# Shaping a nanobody interface against a YdhG-like protein

The target, a YdhG-like domain-containing protein from Listeriaceae, possibly one domain of it: MTKIPDVTTYILNADEEAQPVMEVLRQIILETIPGLEEKISYNVPFYHYHGQFVGFSAHKQHISFGFGSDVVTAEMRSELEAKGYKLGKGTLQIKFNQAVPVAEIKTILKAKAVLNSEIERTKNNK

The starting binder, a nanobody of 123 residues: QVQLQESGGGLVQAGDSLRLSCAASGRAFKFYPMGWFRQAPGKEREFVAASGRNTIYADSVKGRFTISRNNAKNTVYLQMNSLKPEDTAVYYCVASRITVEDLASGLTGYAYWGQGTQVTVSS

The predicted pose of the binder on its target:
């Protein structure tokens, strides 16, 4: 398969154990920030909201949720790590045997949306 | 998809016990947090109990209700002791890939729901 046309197809093509995690993550993203553009970019599910927003990708043993910006506070990072989630530079990993942390992901999404809106406003004000 | 089938509801007297069961079927069910919500007439749905990585009970049922699981049967149970008339409600089984904490906070839009089983506690 040379191209994946949409996020639905991306999820269906993934391993069975990855699909439920991605389905919940997709629902959280679409419900938290109204007016997102959902597409496939860089061969993965990717979202646009006042610029590049968030995306996710399936890996061998986890889903990587990417938000790219330092929008996670030290407190939230510590809380997530204490619950066993792995965070990188602008990413959160969710193993296929881990629950999806909805409240924390919603907080990340809202923080990133504010950041994107501020960046766009600054560009529009020259 | 996940399908949930509740059983064990009925009419009982105050002080009685009931045991609710919920059998789950469907793909990728292993490790789903499972739990119970209830809805009394004229009230909103409220959290009762959930079990996953940890277990959480609503304050109103703590010490009286016990949630347990049989993962080999994909079944969750709610043992309800010392029932009171205010426990009268439709009890719904839920299953989800979200945390037990998020379920307990009322984030039910990410859960699969059963059809419910009526529990009526007369005084």
């Amino acid at each position: 398969m040379t191209k994946i046309p949409d996020v639905t197809t991306y999820i269906l093509n993934a391993d069975e154990e990855a699909q439920p995690v991605m389905e919940v993550l997709r629902q959280i993203i679409l419900e938290t920030i109204p007016g997102l553009e959902e597409k496939i970019s860089y061969n993965v599910p990717f979202y646009h909201y006042h610029g590049q927003f968030v995306g996710f990708s399936a890996h061998k043993q986890h889903i990587s949720f990417g938000f790219g910006s330092d929008v996670v506070t030290a407190e939230m990072r510590s809380e997530l790590e204490a619950k066993g989630y792995k965070l990188g530079k602008g990413t959160l990993q969710i193993k296929f045997n881990q629950a999806v942390p909805v409240a924390e992901i919603k907080t990340i999404l809202k923080a990133k949306a504010v950041l994107n809106s501020e960046i766009e406003r600054t560009k529009n004000n020259k | 998809q996940v399908q949930l089938q509740e059983s064990g509801g009925g009419l009982v007297q105050a002080g009685d016990s009931l045991r609710l069961s919920c059998a789950a079927s469907g793909r990728a069910f292993k490790f789903y947090p499972m739990g119970w919500f209830r809805q009394a007439p004229g009230k909103e749905r409220e959290f009762v109990a959930a079990s996953g990585r940890n277990t959480i009970y609503a304050d109103s049922v703590k010490g009286r209700f016990t949630i347990s699981r049989n993962n080999a049967k994909n079944t969750v149970y709610l043992q309800m002791n010392s029932l009171k008339p205010e426990d009268t409600a439709v009890y719904y089984c839920v299953a989800s890939r979200i945390t037990v904490e998020d379920l307990a906070s009322g984030l039910t839009g990410y859960a699969y729901w059963g059809q419910g089983t009526q529990v009526t506690v007369s005084s």

The site combined helical parts of the target, including Pro20, Gln27, Ile28, Glu31, Val102 and Lys106, with a loop running from Phe96 to Pro101. Residues are numbered sequentially along each chain, not by an antibody scheme.

The binder engaged it mainly through its third complementarity-determining region, CDR3. Binder residues Ile98, Asp102, Leu107 and Tyr110 gathered around target Val102, while the backbones of binder Arg97 and Thr99 paired with that of target Val100. In CDR1, Phe31 and Tyr32 rested against target Asn97 and Pro20, respectively.

All structures and effects on binding described here were computed, and none has been tested by experiment. Each variant made one substitution in the best binder so far, the incumbent, and was compared with it.

## The CDR3 patch and its surroundings

Changing Ile98 to Thr made predicted binding much weaker. The isoleucine had rested against target Val102, and with threonine the binder could not be placed reliably. Threonine keeps a branch at the beta carbon but is smaller and more polar, so it probably fitted this hydrophobic spot less well. The starting design remained the incumbent.

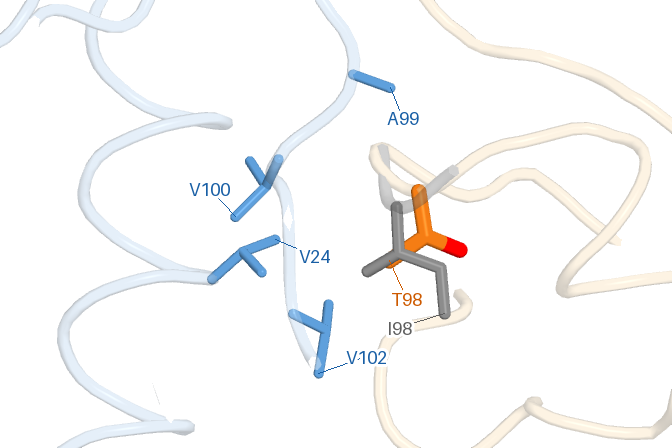
Binder Ile98 (old side chain, gray) to Thr (new, orange), with target Val24, Ala99, Val100 and Val102 in blue. In every panel, a dashed line is a polar contact in that particular model; the discussion ignores those that don't recur across predictions.

With Tyr110 to Ala, predicted affinity decreased sharply. This CDR3 tyrosine had lain against target Gln27, Ile28, Val102 and Lys106 and hydrogen-bonded to target Glu31 and Lys106. Alanine offers neither a ring nor a hydroxyl, which may explain why no dependable complex emerged. Tyrosine was kept.

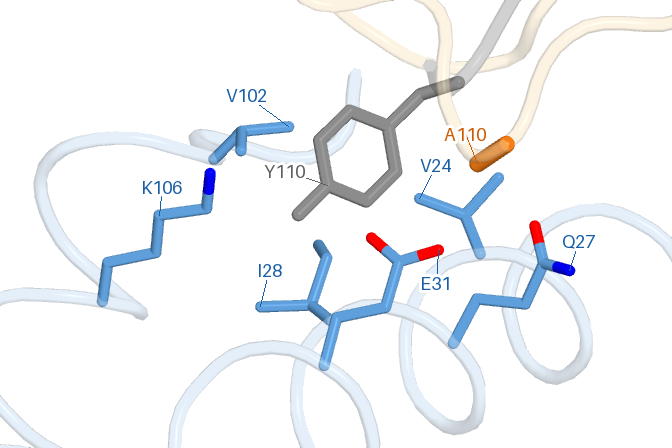
Binder Tyr110 to Ala, near target Gln27, Ile28, Glu31, Val102 and Lys106.

Leu107 to Phe, also in CDR3, was expected to help. Leucine had touched only Val102 of the target, whereas phenylalanine kept that contact and reached Ala103 and Lys106 as well. The broader ring plausibly covered more of the helix, where even a lysine offers nonpolar surface along its carbon chain. This variant became the incumbent.

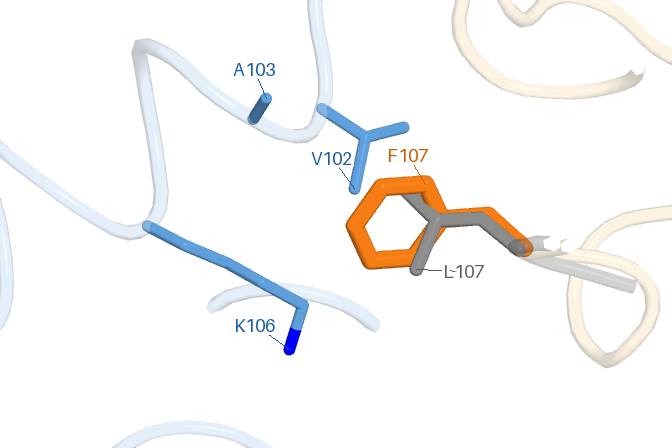
Binder Leu107 to Phe, beside target Val102, Ala103 and Lys106.

In CDR1, Ala28 to Val left predicted binding about the same. Neither side chain made a lasting contact with the target, so the added hydrophobic bulk apparently had nothing to cover. Elsewhere, binder Tyr110 lost its packing against target Lys106, with no evident net cost. The substitution was not carried forward.

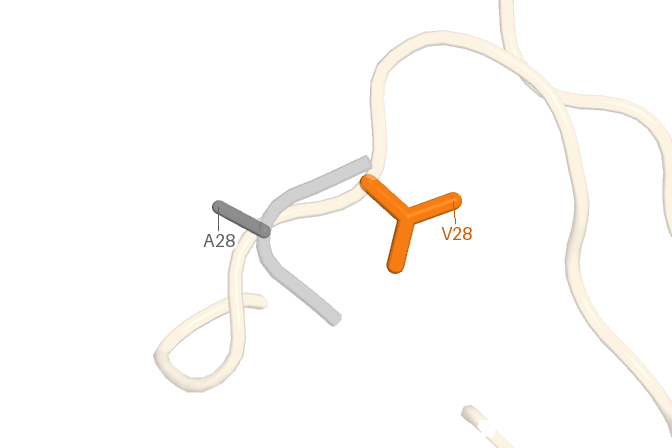
Binder Ala28 to Val, with the old binder laid onto the new pose and no target residue near enough to draw.

Ile98 to Val greatly decreased predicted affinity. Where isoleucine had met target Val102, the valine variant gave no trustworthy binding arrangement, and it was set aside. Valine is nonpolar and only one carbon smaller, which suggests that polarity alone did not account for the threonine result.

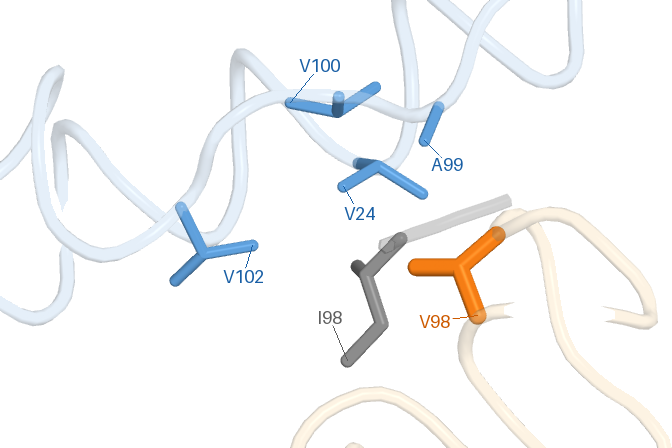
Binder Ile98 to Val, among target Val24, Ala99, Val100 and Val102.

When Tyr110 was changed to His, predicted binding became far weaker. In the incumbent, tyrosine spanned target Ile28 and Val102 while bonding to target Glu31 and Lys106; with histidine, the binder's placement was uncertain. Although histidine is aromatic and can form hydrogen bonds, it may be too short and polar to serve both groups of partners. The incumbent stood.

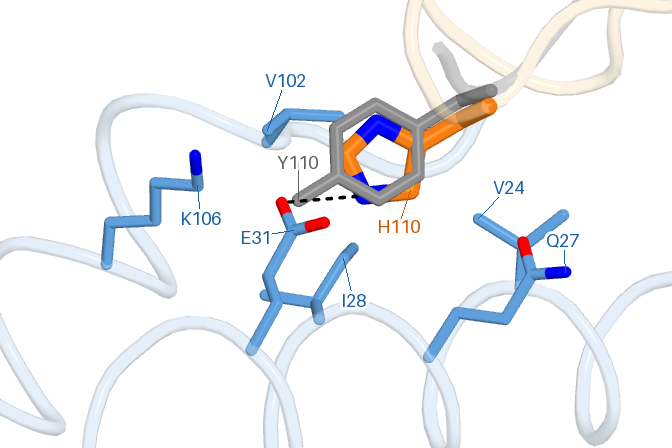
Binder Tyr110 to His, with target Gln27, Ile28, Glu31, Val102 and Lys106.

Ile98 to Tyr was expected to hurt badly. No reliable complex showed what replaced the isoleucine's contact with target Val102. A bulky ring could be hard to accommodate where the neighboring binder backbone approached the target so closely. Isoleucine stayed.

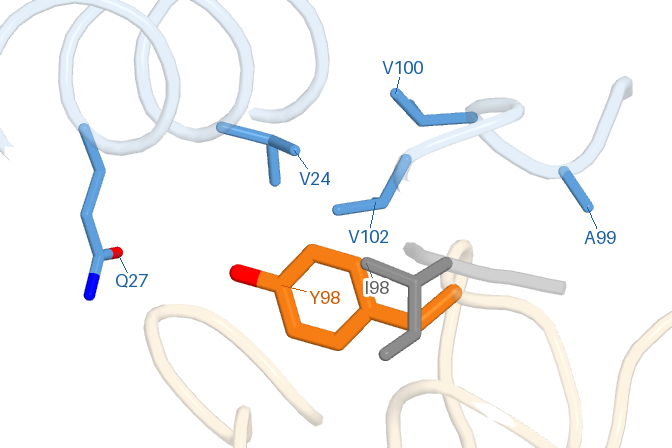
Binder Ile98 to Tyr, near target Val24, Gln27, Ala99, Val100 and Val102.

For Thr99 to Ile, predicted affinity decreased steeply. This CDR3 threonine had sat against target Ala99 and Pro101, with its backbone hydrogen-bonded to that of target Val100. The variant had no well-defined position on the target and was dropped. Extra bulk may have disturbed the close fit, although loss of the hydroxyl could also have mattered.

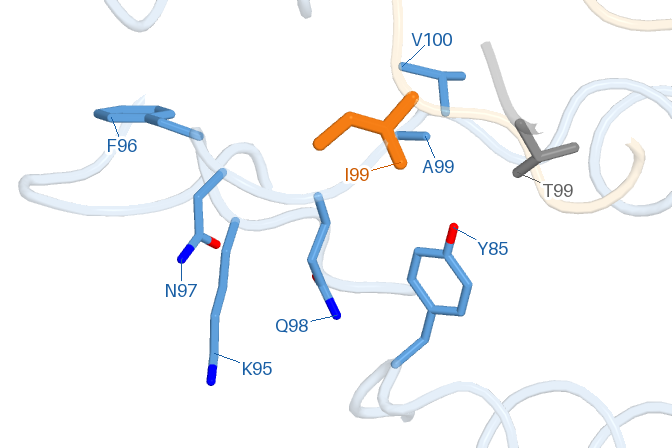
Binder Thr99 to Ile, with the variant laid onto the earlier pose beside target Tyr85 and Lys95 through Val100.

## CDR2 and the length of CDR3

Changing Gly52 to Gln, in CDR2, made predicted binding stronger. Neither residue touched the target consistently, so direct contact did not explain the gain. Binder Phe31 moved from target Asn97 to target Glu16 and Glu17, and binder Thr99 lost its backbone hydrogen bond with target Val100. An indirect effect on loop shape or binder orientation is possible. The variant, carrying Gln52 and Phe107, became the incumbent.

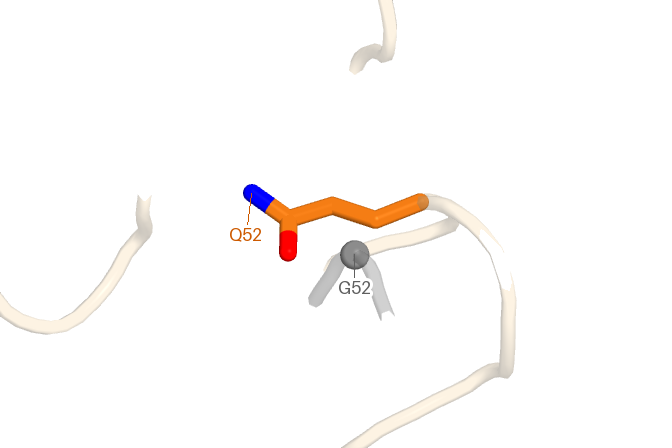
Binder Gly52 to Gln, with no target residue close enough to draw.

Tyr112 to Asp, at the end of CDR3, decreased predicted affinity. This position had no steady partner on the target before or after. Binder Phe31 returned from target Glu16 and Glu17 to Asn97, binder Thr99 regained its backbone bond, and binder Tyr110 lost its packing against target Glu31. These mixed changes gave no clear cause; perhaps the ring had supported the loop, or a negative charge suited the acidic helix poorly. The incumbent was retained.

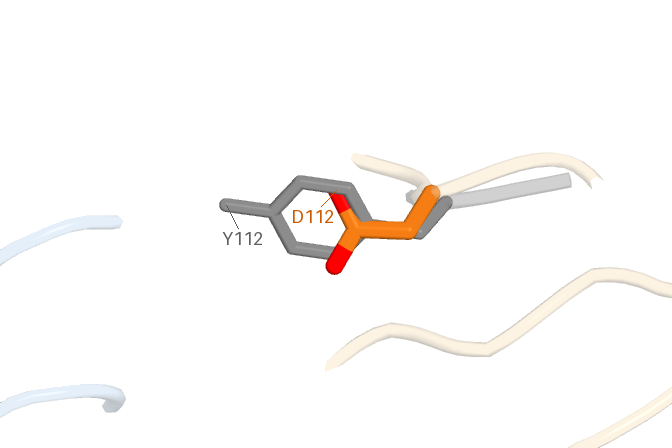
Binder Tyr112 to Asp, with no target residue within drawing range.

With Tyr110 to Arg, predicted binding was much weaker. Arginine could in principle pair with target Glu31, one of tyrosine's hydrogen-bond partners, but no credible complex was obtained. The other partner, target Lys106, is positive, and target Ile28 and Val102 are nonpolar, so a flexible cation probably matched the patch poorly. Tyrosine remained.

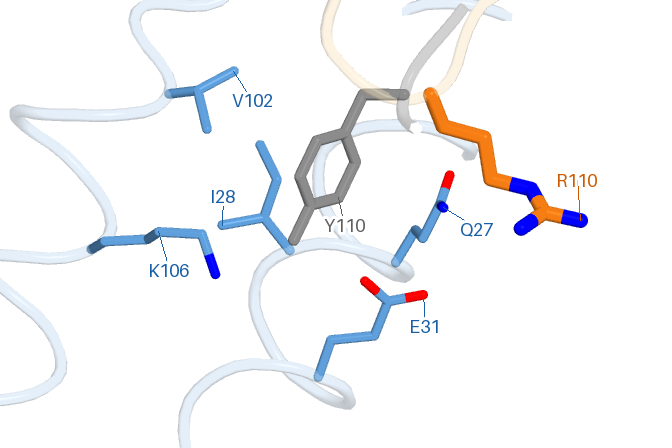
Binder Tyr110 to Arg, with the variant laid onto the earlier pose by target Gln27, Ile28, Glu31, Val102 and Lys106.

Gly109 to Arg was expected to hurt severely. This CDR3 glycine had hydrogen-bonded through its backbone to target Gln27, whereas the variant could not be positioned with confidence. Glycine fits tight spaces and adopts backbone angles that other residues resist, and either property might have been needed. The variant was discarded.

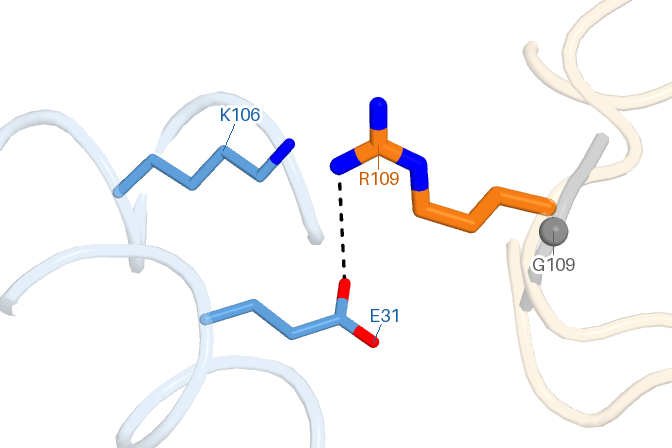
Binder Gly109 to Arg, near target Glu31 and Lys106.

Ile98 to Leu brought a large decrease in predicted affinity. The contact with target Val102 gave way to an uncertain binding mode, and the incumbent stood. Leucine has the same atoms as isoleucine but branches one carbon farther out. Together with the threonine, valine and tyrosine results, this suggests that the position depended on exact shape.

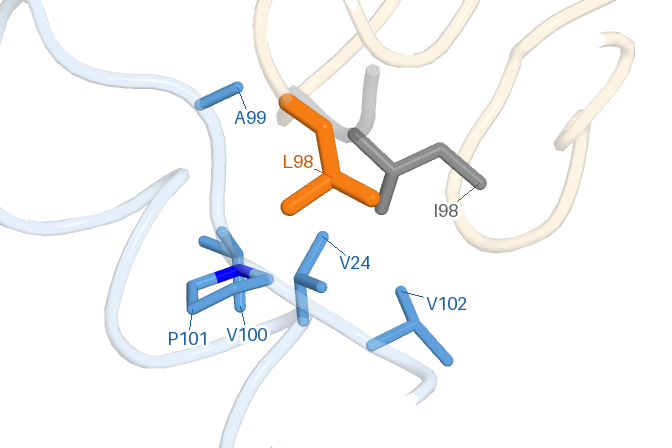
Binder Ile98 to Leu, with the variant laid onto the earlier pose near target Val24 and Ala99 through Val102.

## CDR1 and the CDR3 side chains

For Pro33 to Thr, in CDR1, predicted affinity increased greatly. Proline had made no persistent contact, and threonine only grazed target Ala99. The larger changes lay nearby: binder Phe31 left target Glu16 and settled against target Phe96 and Asn97, while binder Gln52 gained a hydrogen bond to the backbone of that asparagine. Removing proline's constraint on the backbone may have let both binder loops fit the target loop better. Thr33 joined Gln52 and Phe107 in the new incumbent.

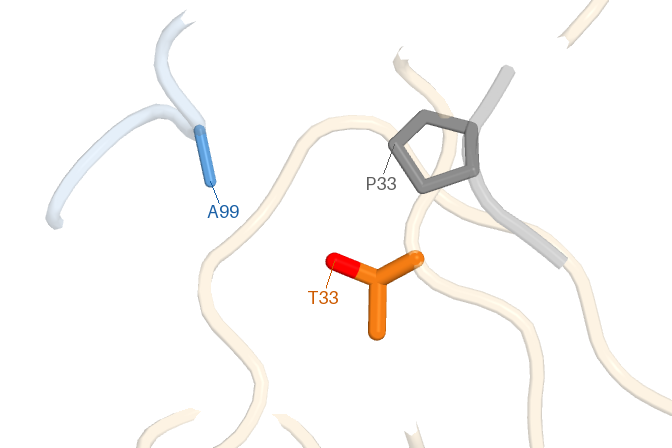
Binder Pro33 to Thr, beside target Ala99.

Changing Tyr110 to Val left predicted binding far weaker. Valine touched target Val24 and Gln27 but lacked tyrosine's contacts with target Ile28, Glu31, Val102 and Lys106. Binder Gln52 also lost its bond to target Asn97, and binder Thr99 its contact with target Pro101. The short side chain seemed unable to bridge the helices, and it was not kept.

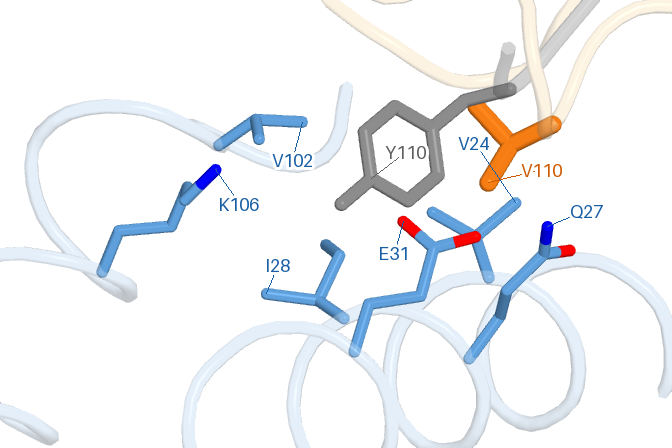
Binder Tyr110 to Val, with target Val24, Gln27, Ile28, Glu31, Val102 and Lys106.

Arg97 to Gly, in CDR3, sharply decreased predicted affinity. Arginine had leaned on target Pro20 and hydrogen-bonded to the backbone of target Phe96 and Gln98, while its own backbone paired with target Val100. Glycine made only glancing contacts, and binder Phe31 and Thr99 lost interactions with the target loop. New hydrogen bonds from binder Tyr32 and Tyr112 to target Glu23, and a contact between binder Ile98 and target Val24, did not compensate. Arginine, a long hydrogen-bond donor suited to backbone carbonyls, probably held the binder against the loop. It was retained.

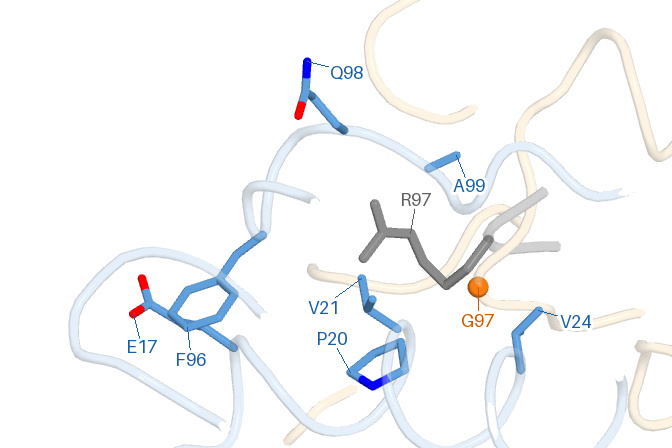
Binder Arg97 to Gly, among target Glu17, Pro20, Val21, Val24, Phe96, Gln98 and Ala99.

Asp102 to Leu was expected to hurt greatly. The CDR3 aspartate had sat near target Glu104, a potentially repulsive pairing, but it also touched target Val102 and hydrogen-bonded to the backbone of target Val102 and Ala103. Carboxylates suit the exposed amide groups at the start of a helix. Leucine cannot accept such bonds with its side chain, and the variant yielded no reliable complex. Their loss likely outweighed any relief of repulsion, and aspartate stayed.

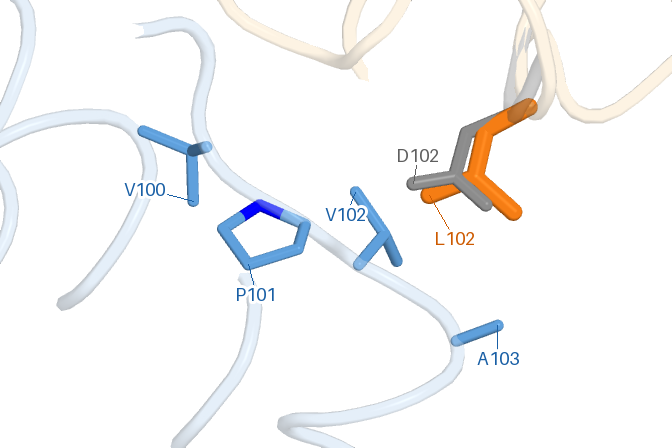
Binder Asp102 to Leu, with the variant laid onto the earlier pose beside target Val100 through Ala103.

With Tyr110 to Met, predicted binding was weaker. Methionine preserved the contacts with target Gln27, Ile28 and Val102 but lost those with target Glu31 and Lys106, and binder Phe107 no longer touched target Ala103. A long nonpolar chain apparently replaced part of the ring's role but none of the hydroxyl's. The incumbent was unchanged.

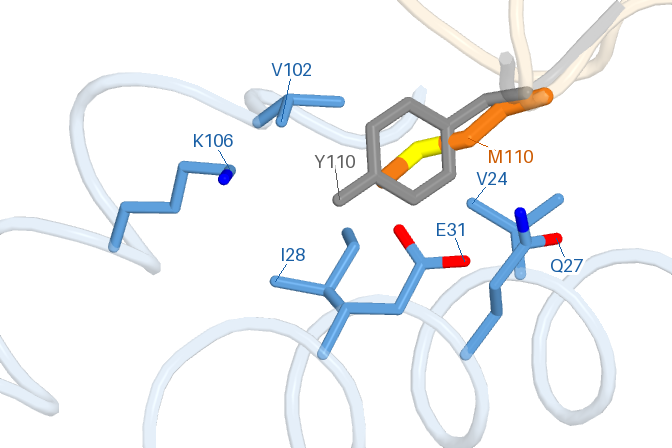
Binder Tyr110 to Met, near target Gln27, Ile28, Glu31, Val102 and Lys106.

## The assembled interface

The best design combined Pro33 to Thr, Gly52 to Gln and Leu107 to Phe, and its predicted binding was far stronger than that of the starting binder.

Its sequence: QVQLQESGGGLVQAGDSLRLSCAASGRAFKFYTMGWFRQAPGKEREFVAASQRNTIYADSVKGRFTISRNNAKNTVYLQMNSLKPEDTAVYYCVASRITVEDLASGFTGYAYWGQGTQVTVSS

Its interface was modeled with confidence. The backbone bond between binder Thr99 and target Val100 was present, and binder Arg27, which was never varied, formed a hydrogen bond with target Gln19 and a salt bridge with target Glu23.

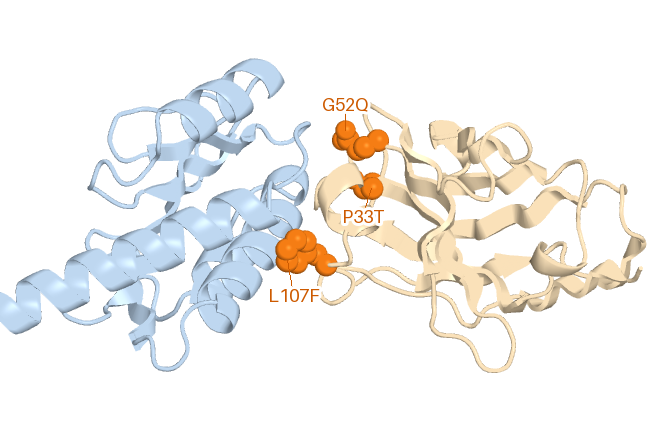
The whole final complex, with the target pale blue, the binder pale orange and the side chains that differ from the start as orange spheres.

## What this target wants from a binder

The predictions favor a CDR3 fitted closely around target Val102. On the binder, that means isoleucine's particular shape at 98, a broad nonpolar ring at 107, and tyrosine at 110 to span the helices and bond to target Glu31 and Lys106. They also favor polar partners for the target's backbone: arginine at binder position 97 and aspartate at 102, despite the nearby like charge. Threonine at 99 and glycine at 109 were each preferred to the one larger residue tried.

Outside CDR3, the predictions favor binder Thr33 and Gln52, with Phe31 lying against the target loop. Positions 33 and 52 both began without a steady contact, although the result at binder position 112 warns that such positions cannot always be changed freely. The changes to avoid, by these predictions, are reshaping binder Ile98, replacing Tyr110, adding bulk at 99 or 109, placing aspartate at 112, and removing the hydrogen-bonding side chains at 97 and 102.